# Reshaping a nanobody interface against a DUF4911 protein

The starting design is a nanobody (VHH) modelled against the strands and loops of its target, a DUF4911 domain-containing protein from Erysipelothrix. All structures and changes in binding here are computed, not measured.

Target: MIQISSPLKRDFIKGLFEDYEVEGFVYTLEKEQGIKLIYSVNKPDQMDRAIRLFKDRIKESDLGRTLFFQVVEI

Starting design: QVQLVETGGGLVQPGGSLRLSCTASGFISDDAVMTWYRQAPGKQRELVAVIFSIDNETNYTDSVRGRFTISRDNTKNMVYLQMNSLKPEDTAVYYCNVDDRESWGQGTQVTVSS

Numbering is sequential along each chain, with no antibody scheme, and residues are the binder's unless marked as the target's.

In CDR1, Asp31 forms a salt bridge and a backbone hydrogen bond with target Lys36, Val33 rests on target Ile35, and Thr35 meets target Pro7. Framework Leu47 and CDR2 residues Val50 and Asn59 gather around target Phe68. Also in CDR2, Phe52 lies across target Ser5, Phe69 and Gln70, while Glu57 and the backbone of Ile54 hydrogen-bond to that glutamine. CDR3 contributes a salt bridge from Asp99 to target Lys36.

## CDR2 and CDR1 along the target's strands

If the first trial's substitutions are made, leucine in place of Ile54 and asparagine in place of Asp55, the binder is predicted to bind about equally well. Leu54 still touches target Val72 but gives up isoleucine's packing and backbone hydrogen bond with target Gln70. Asn55 bonds to that glutamine, where aspartate had no stable contact, so loss and gain may cancel. The starting design remains the parent sequence, the best so far and the base for the next trial.

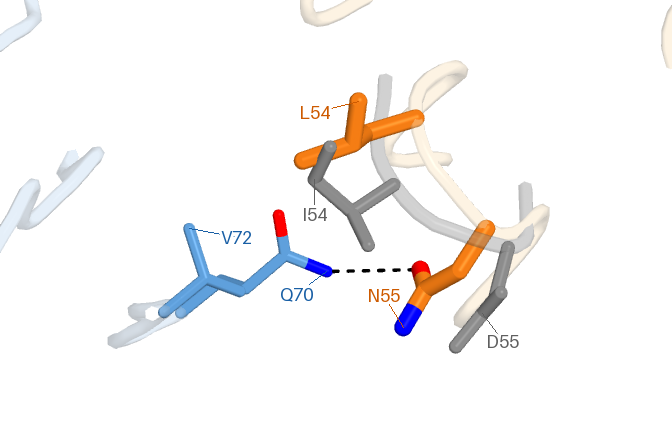
Leucine in place of Ile54 and asparagine in place of Asp55 near target Gln70 and Val72, with old side chains gray, new ones orange and target residues blue. The close-ups each come from a single predicted structure, whose polar contacts are dashed; only those that persist from model to model count as bonds in the text.

Predicted binding with glutamine in place of Phe52 seems weaker than for the parent sequence. The ring covered target Ser5, Phe69 and Gln70, and the variant has no reliable bound arrangement. A flexible amide probably cannot supply the same broad, flat surface.

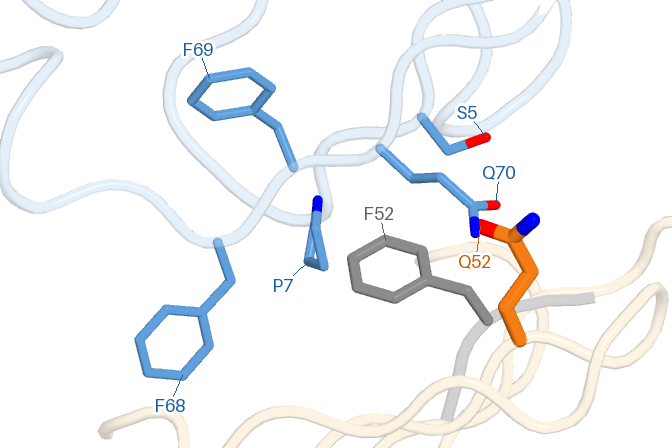
Glutamine in place of Phe52, laid onto the earlier pose beside target Ser5, Phe69 and Gln70.

Proline in place of Asp31 is a probable impairment in the model. Aspartate held target Lys36 through both charge and backbone, whereas the variant's placement is uncertain. Proline lacks a charge and a backbone NH and also restricts the loop, any of which could matter.

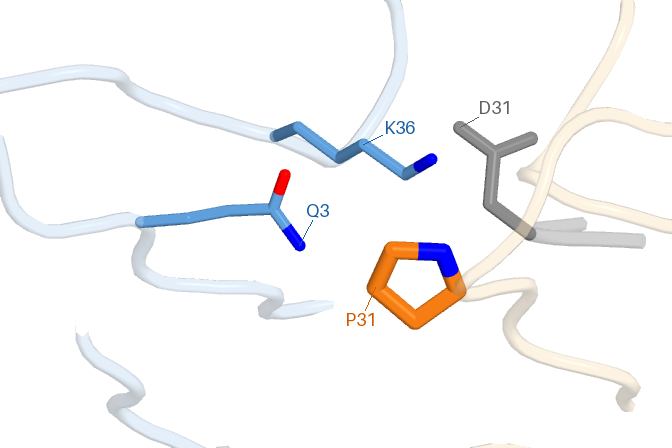
Proline in place of Asp31, near target Gln3 and Lys36.

When arginine in place of Ile54 and asparagine in place of Asp55 are introduced, predicted binding improves. As in the first trial, position 54 keeps only target Val72, and Asn55 bonds to target Gln70. Elsewhere, Asp31 gains a hydrogen bond to target Gln3 and packing against target Lys36, while Asp99 loses its salt bridge and Leu47 leaves target Pro7. Only arginine versus leucine separates the two trials, so arginine appears to make the difference alongside Asn55, though its own contacts do not show why. Both substitutions enter the parent sequence.

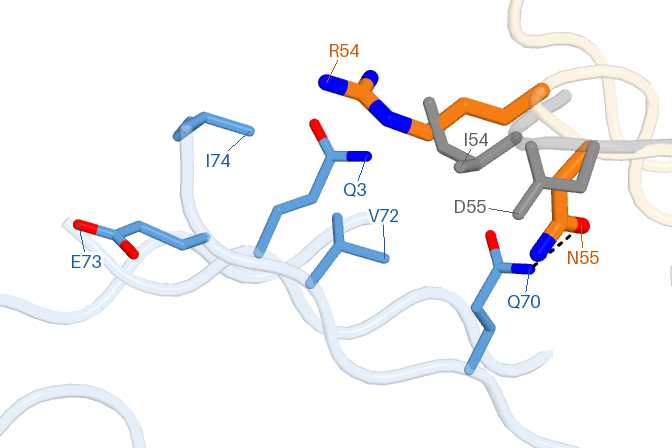
Arginine in place of Ile54 and asparagine in place of Asp55, near target Gln3, Gln70, Val72, Glu73 and Ile74.

## Around the target's Pro7 and Phe68 loops

As for valine in place of Thr35, computed binding is essentially unaffected. Either side chain sits against target Pro7, suggesting that the hydroxyl is dispensable. Leu47 regains that proline, Asp31 loses its packing with target Lys36, and the parent sequence keeps threonine.

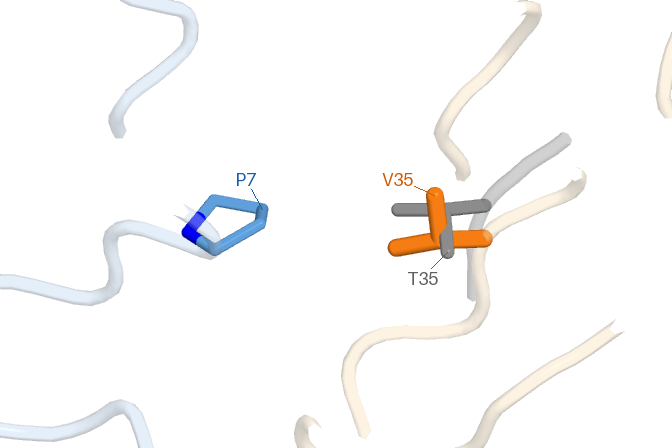
Valine in place of Thr35, beside target Pro7.

If serine is put in place of Phe52, the binder is expected to bind far worse. No dependable complex emerges, and serine is probably much too small to span the surface from target Ser5 to Gln70.

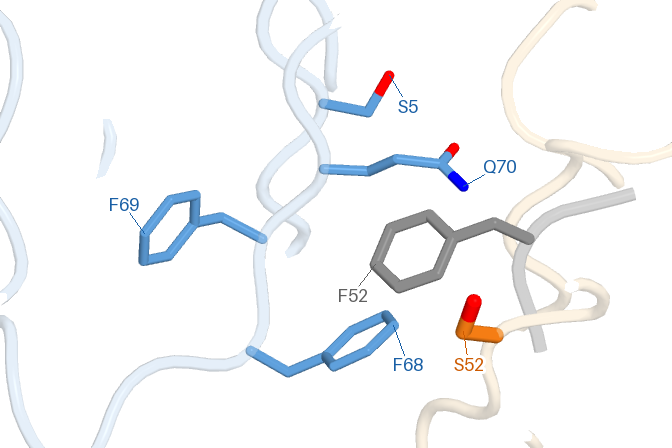
Serine in place of Phe52, near target Ser5, Phe68, Phe69 and Gln70.

Modelled binding with glutamine in place of Asn59 seems stronger than for the parent sequence. Gln59 stays against target Phe68 and adds a hydrogen bond to the backbone of target Phe69, plausibly because an extra methylene brings its amide within reach. Leu47 also returns to target Pro7. Gln59 is carried forward.

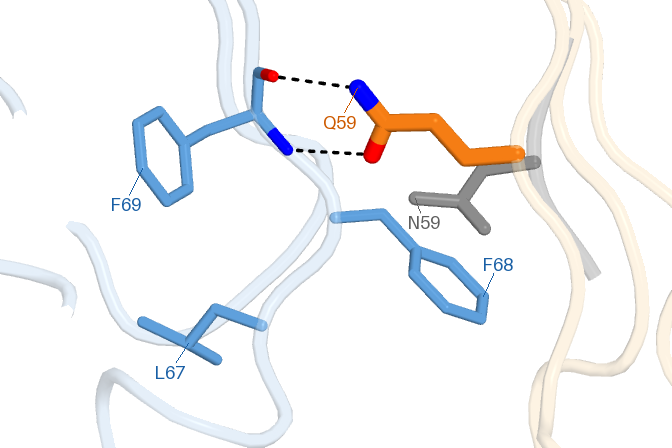
Glutamine in place of Asn59, beside target Leu67, Phe68 and Phe69.

Aspartate in place of Phe52 is predicted to be a large impairment. The variant cannot be positioned with confidence. Besides removing the ring from target Phe69 and its neighbours, it may incur the cost of taking a carboxylate out of water.

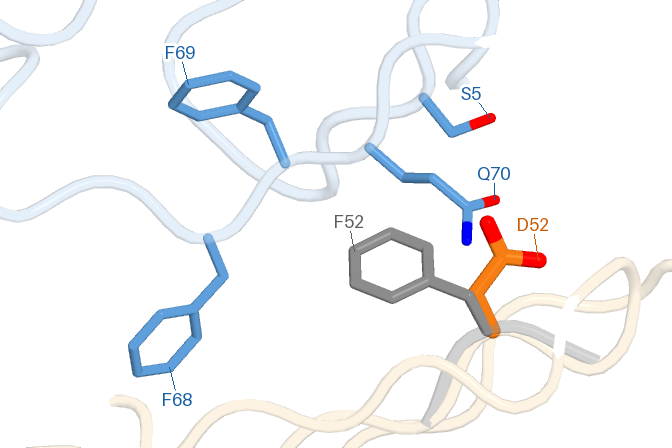
Aspartate in place of Phe52, laid onto the earlier pose near target Ser5, Phe69 and Gln70.

When asparagine in place of Asp31 and tyrosine in place of Phe52 are introduced together, computed binding declines. Asn31 keeps the hydrogen bonds to target Gln3 and Lys36 but no longer packs against the lysine. Tyr52 retains the ring's contacts and adds a hydrogen bond to the backbone of target Phe69. This trial cannot assign the loss to either substitution.

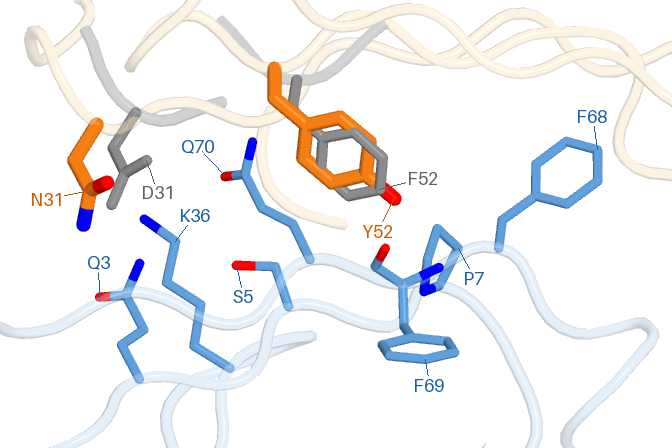
Asparagine in place of Asp31 and tyrosine in place of Phe52, near target Gln3, Ser5, Lys36, Phe69 and Gln70.

## The surroundings of target Gln70

With leucine in place of Glu57, predicted binding suffers greatly. Glutamate hydrogen-bonded to target Gln70, which a leucine side chain cannot do. That loss is a likely cause, although the variant's structure is too uncertain to confirm it.

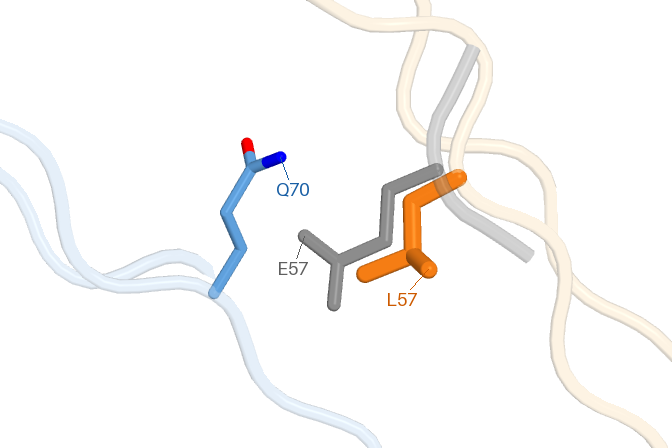
Leucine in place of Glu57, near target Gln70.

If glycine goes in place of Arg54 and asparagine in place of Gln59, the binder is expected to bind far worse. No trustworthy interface results. Glycine removes the side chain that met target Val72 and may loosen the loop, while asparagine previously made no bond to target Phe69. Both could contribute.

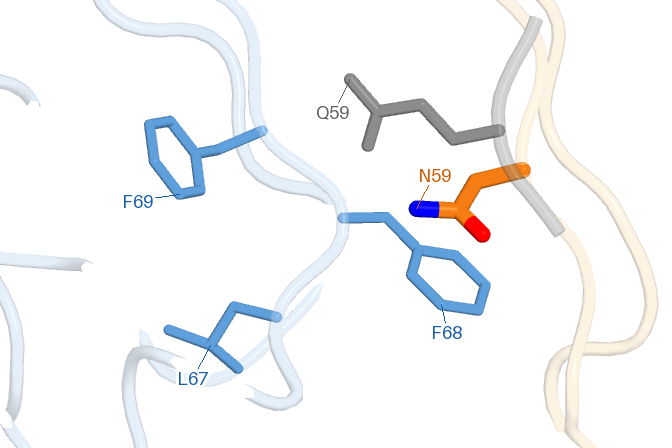
Asparagine in place of Gln59, near target Leu67, Phe68 and Phe69.

Computed binding with isoleucine in place of Phe52 seems far weaker than for the parent sequence. The contacts with target Ser5, Phe69 and Gln70 give way to an uncertain placement. Hydrophobicity alone appears insufficient, perhaps because a branched chain cannot mimic a flat ring.

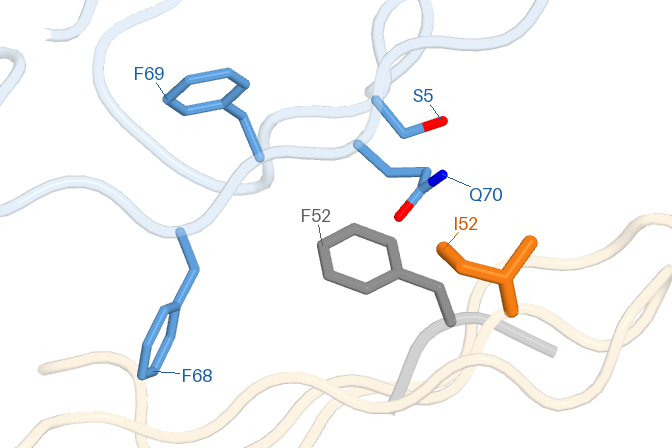
Isoleucine in place of Phe52, near target Ser5, Phe69 and Gln70.

Leucine in place of Glu57, now with glutamate in place of Asp100, is a severe impairment in the model. Asp100 only grazed target Pro7, Arg10 and Ile35, and the new contacts cannot be read reliably. Leu57 alone already fared far worse, so the effect of Glu100 remains unknown.

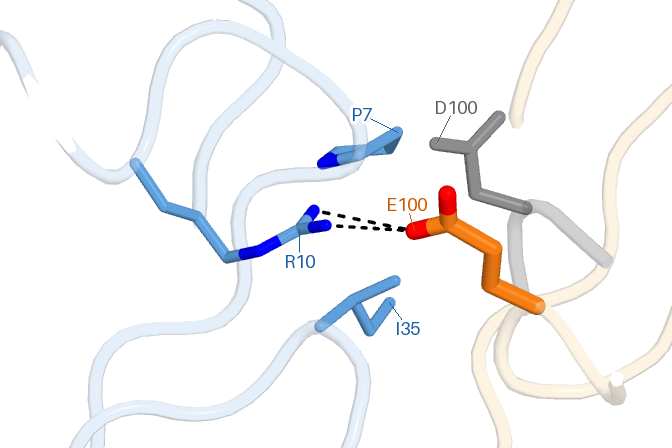
Glutamate in place of Asp100, near target Pro7, Arg10 and Ile35.

When leucine is introduced in place of Asn55, predicted binding improves. Asparagine's hydrogen bond to target Gln70 disappears, and leucine only brushes target Gln70 and Val72. However, position 54 recovers its backbone hydrogen bond to that glutamine, so the benefit may come from how the loop settles. Leu55 joins the parent sequence.

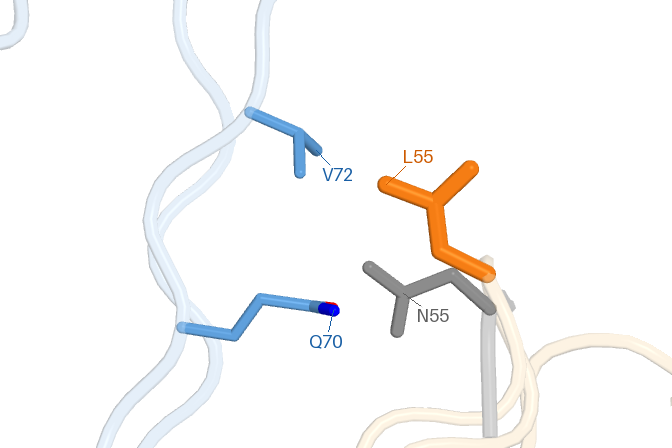
Leucine in place of Asn55, near target Gln70 and Val72.

As for tyrosine in place of Phe52 on its own, modelled binding suffers. Tyrosine again preserves the packing and bonds to the backbone of target Phe69, so the contacts do not explain the decline. Stripping water from the hydroxyl may cost more than the new bond returns.

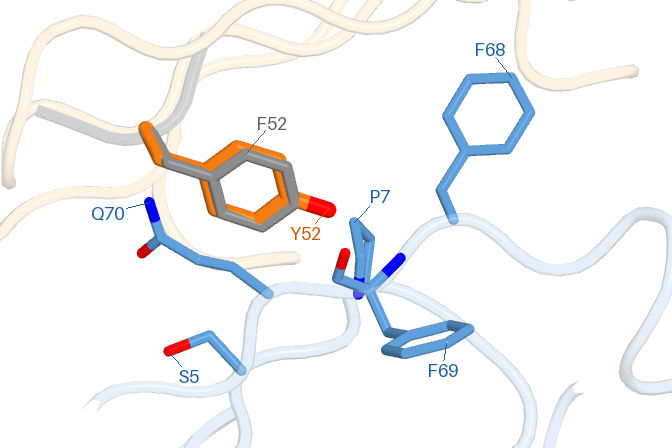
Tyrosine in place of Phe52, near target Ser5, Phe69 and Gln70.

If serine is put in place of Arg54, the binder is predicted to bind worse. The backbone bond to target Gln70 survives, but contact with target Val72 is lost. Phe52 and Asp100 both pick up target Pro7, apparently without making up for the shorter side chain.

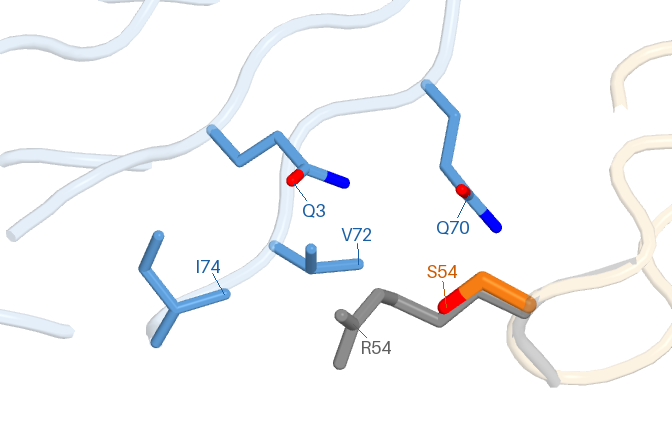
Serine in place of Arg54, near target Gln3, Gln70, Val72 and Ile74.

## The CDR3 and CDR2 edges

Predicted binding with asparagine in place of Arg101 seems stronger than for the parent sequence. Neither residue makes lasting contact with the target, but neighbouring Asp100 now rests against target Gly34. The effect is probably indirect, through the shape or charge of CDR3. Asn101 is carried forward.

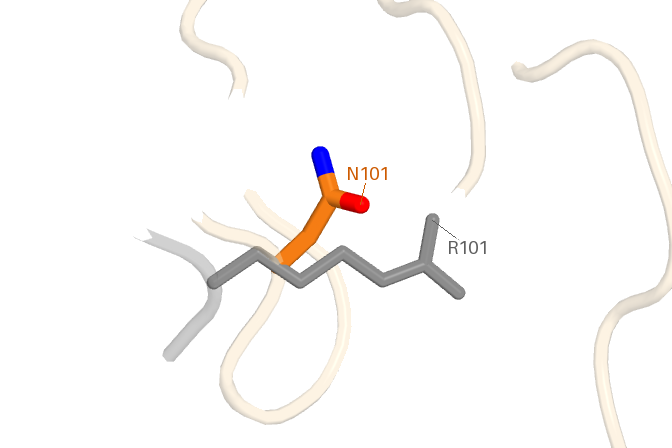
Asparagine in place of Arg101, with no target residue close enough to draw.

Aspartate in place of Glu57 is a probable impairment in the model. The hydrogen bond to target Gln70 dwindles to a glancing contact, although Phe52 gains target Pro7. Since the charge is unchanged, reach seems to be what is missing.

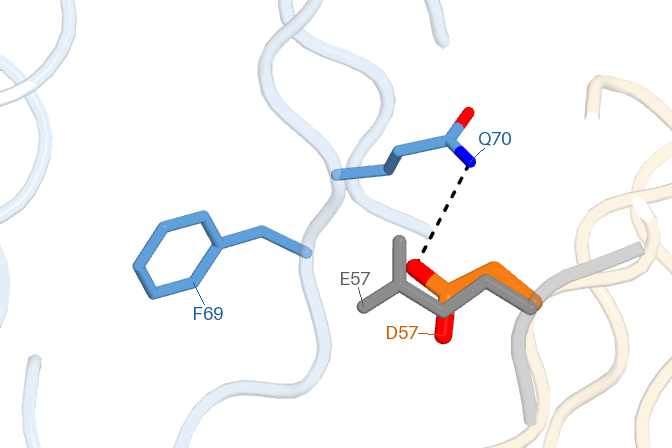
Aspartate in place of Glu57, near target Phe69 and Gln70.

When valine is introduced in place of Leu55, computed binding declines sharply. Leucine skimmed target Gln70 and Val72, and valine skims only the former. Arg54 loses both its backbone bond and its packing with those residues, while Val50 and Phe52 gain target Pro7. Branching next to the backbone may bend the loop, showing how a residue with little contact can influence its neighbour.

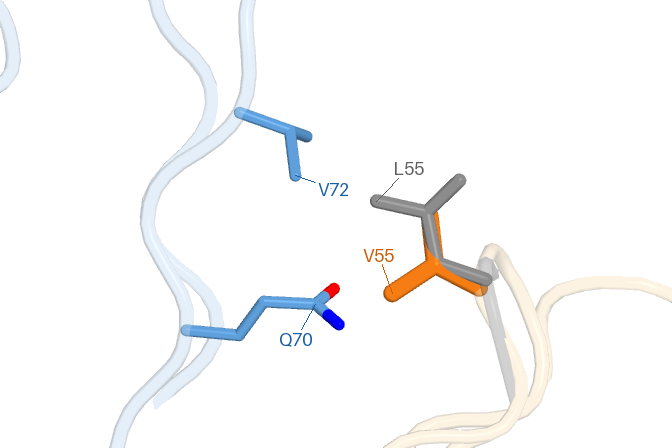
Valine in place of Leu55, near target Gln70 and Val72.

## The whole interface

The best design has arginine in place of Ile54, leucine in place of Asp55, glutamine in place of Asn59 and asparagine in place of Arg101. It is predicted to bind far better than the starting design, with a confidently modelled interface.

Final design: QVQLVETGGGLVQPGGSLRLSCTASGFISDDAVMTWYRQAPGKQRELVAVIFSRLNETQYTDSVRGRFTISRDNTKNMVYLQMNSLKPEDTAVYYCNVDDNESWGQGTQVTVSS

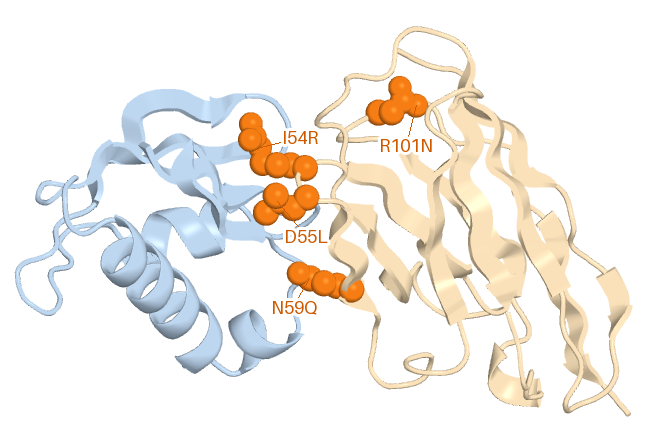
The final complex, with the target pale blue, the binder pale orange and side chains that differ from the start as orange spheres.

The predictions favor a binder whose CDR2 fits closely along the target from Phe68 to Val72. They prefer phenylalanine at 52 to every alternative tried, even tyrosine. They also reward reach: arginine at 54 for target Val72, glutamate at 57 for target Gln70, and glutamine at 59 for the backbone of target Phe69. Leucine at 55 and asparagine at 101 seem to help through their neighbours.

Around this core, the favored design keeps Asp31 paired with target Lys36 and nonpolar Val33, Leu47 and Val50 against the target's loops, while position 35 accepts threonine or valine. The predictions argue against proline at 31, small residues at 54, valine at 55, and a shorter or nonpolar side chain at 57.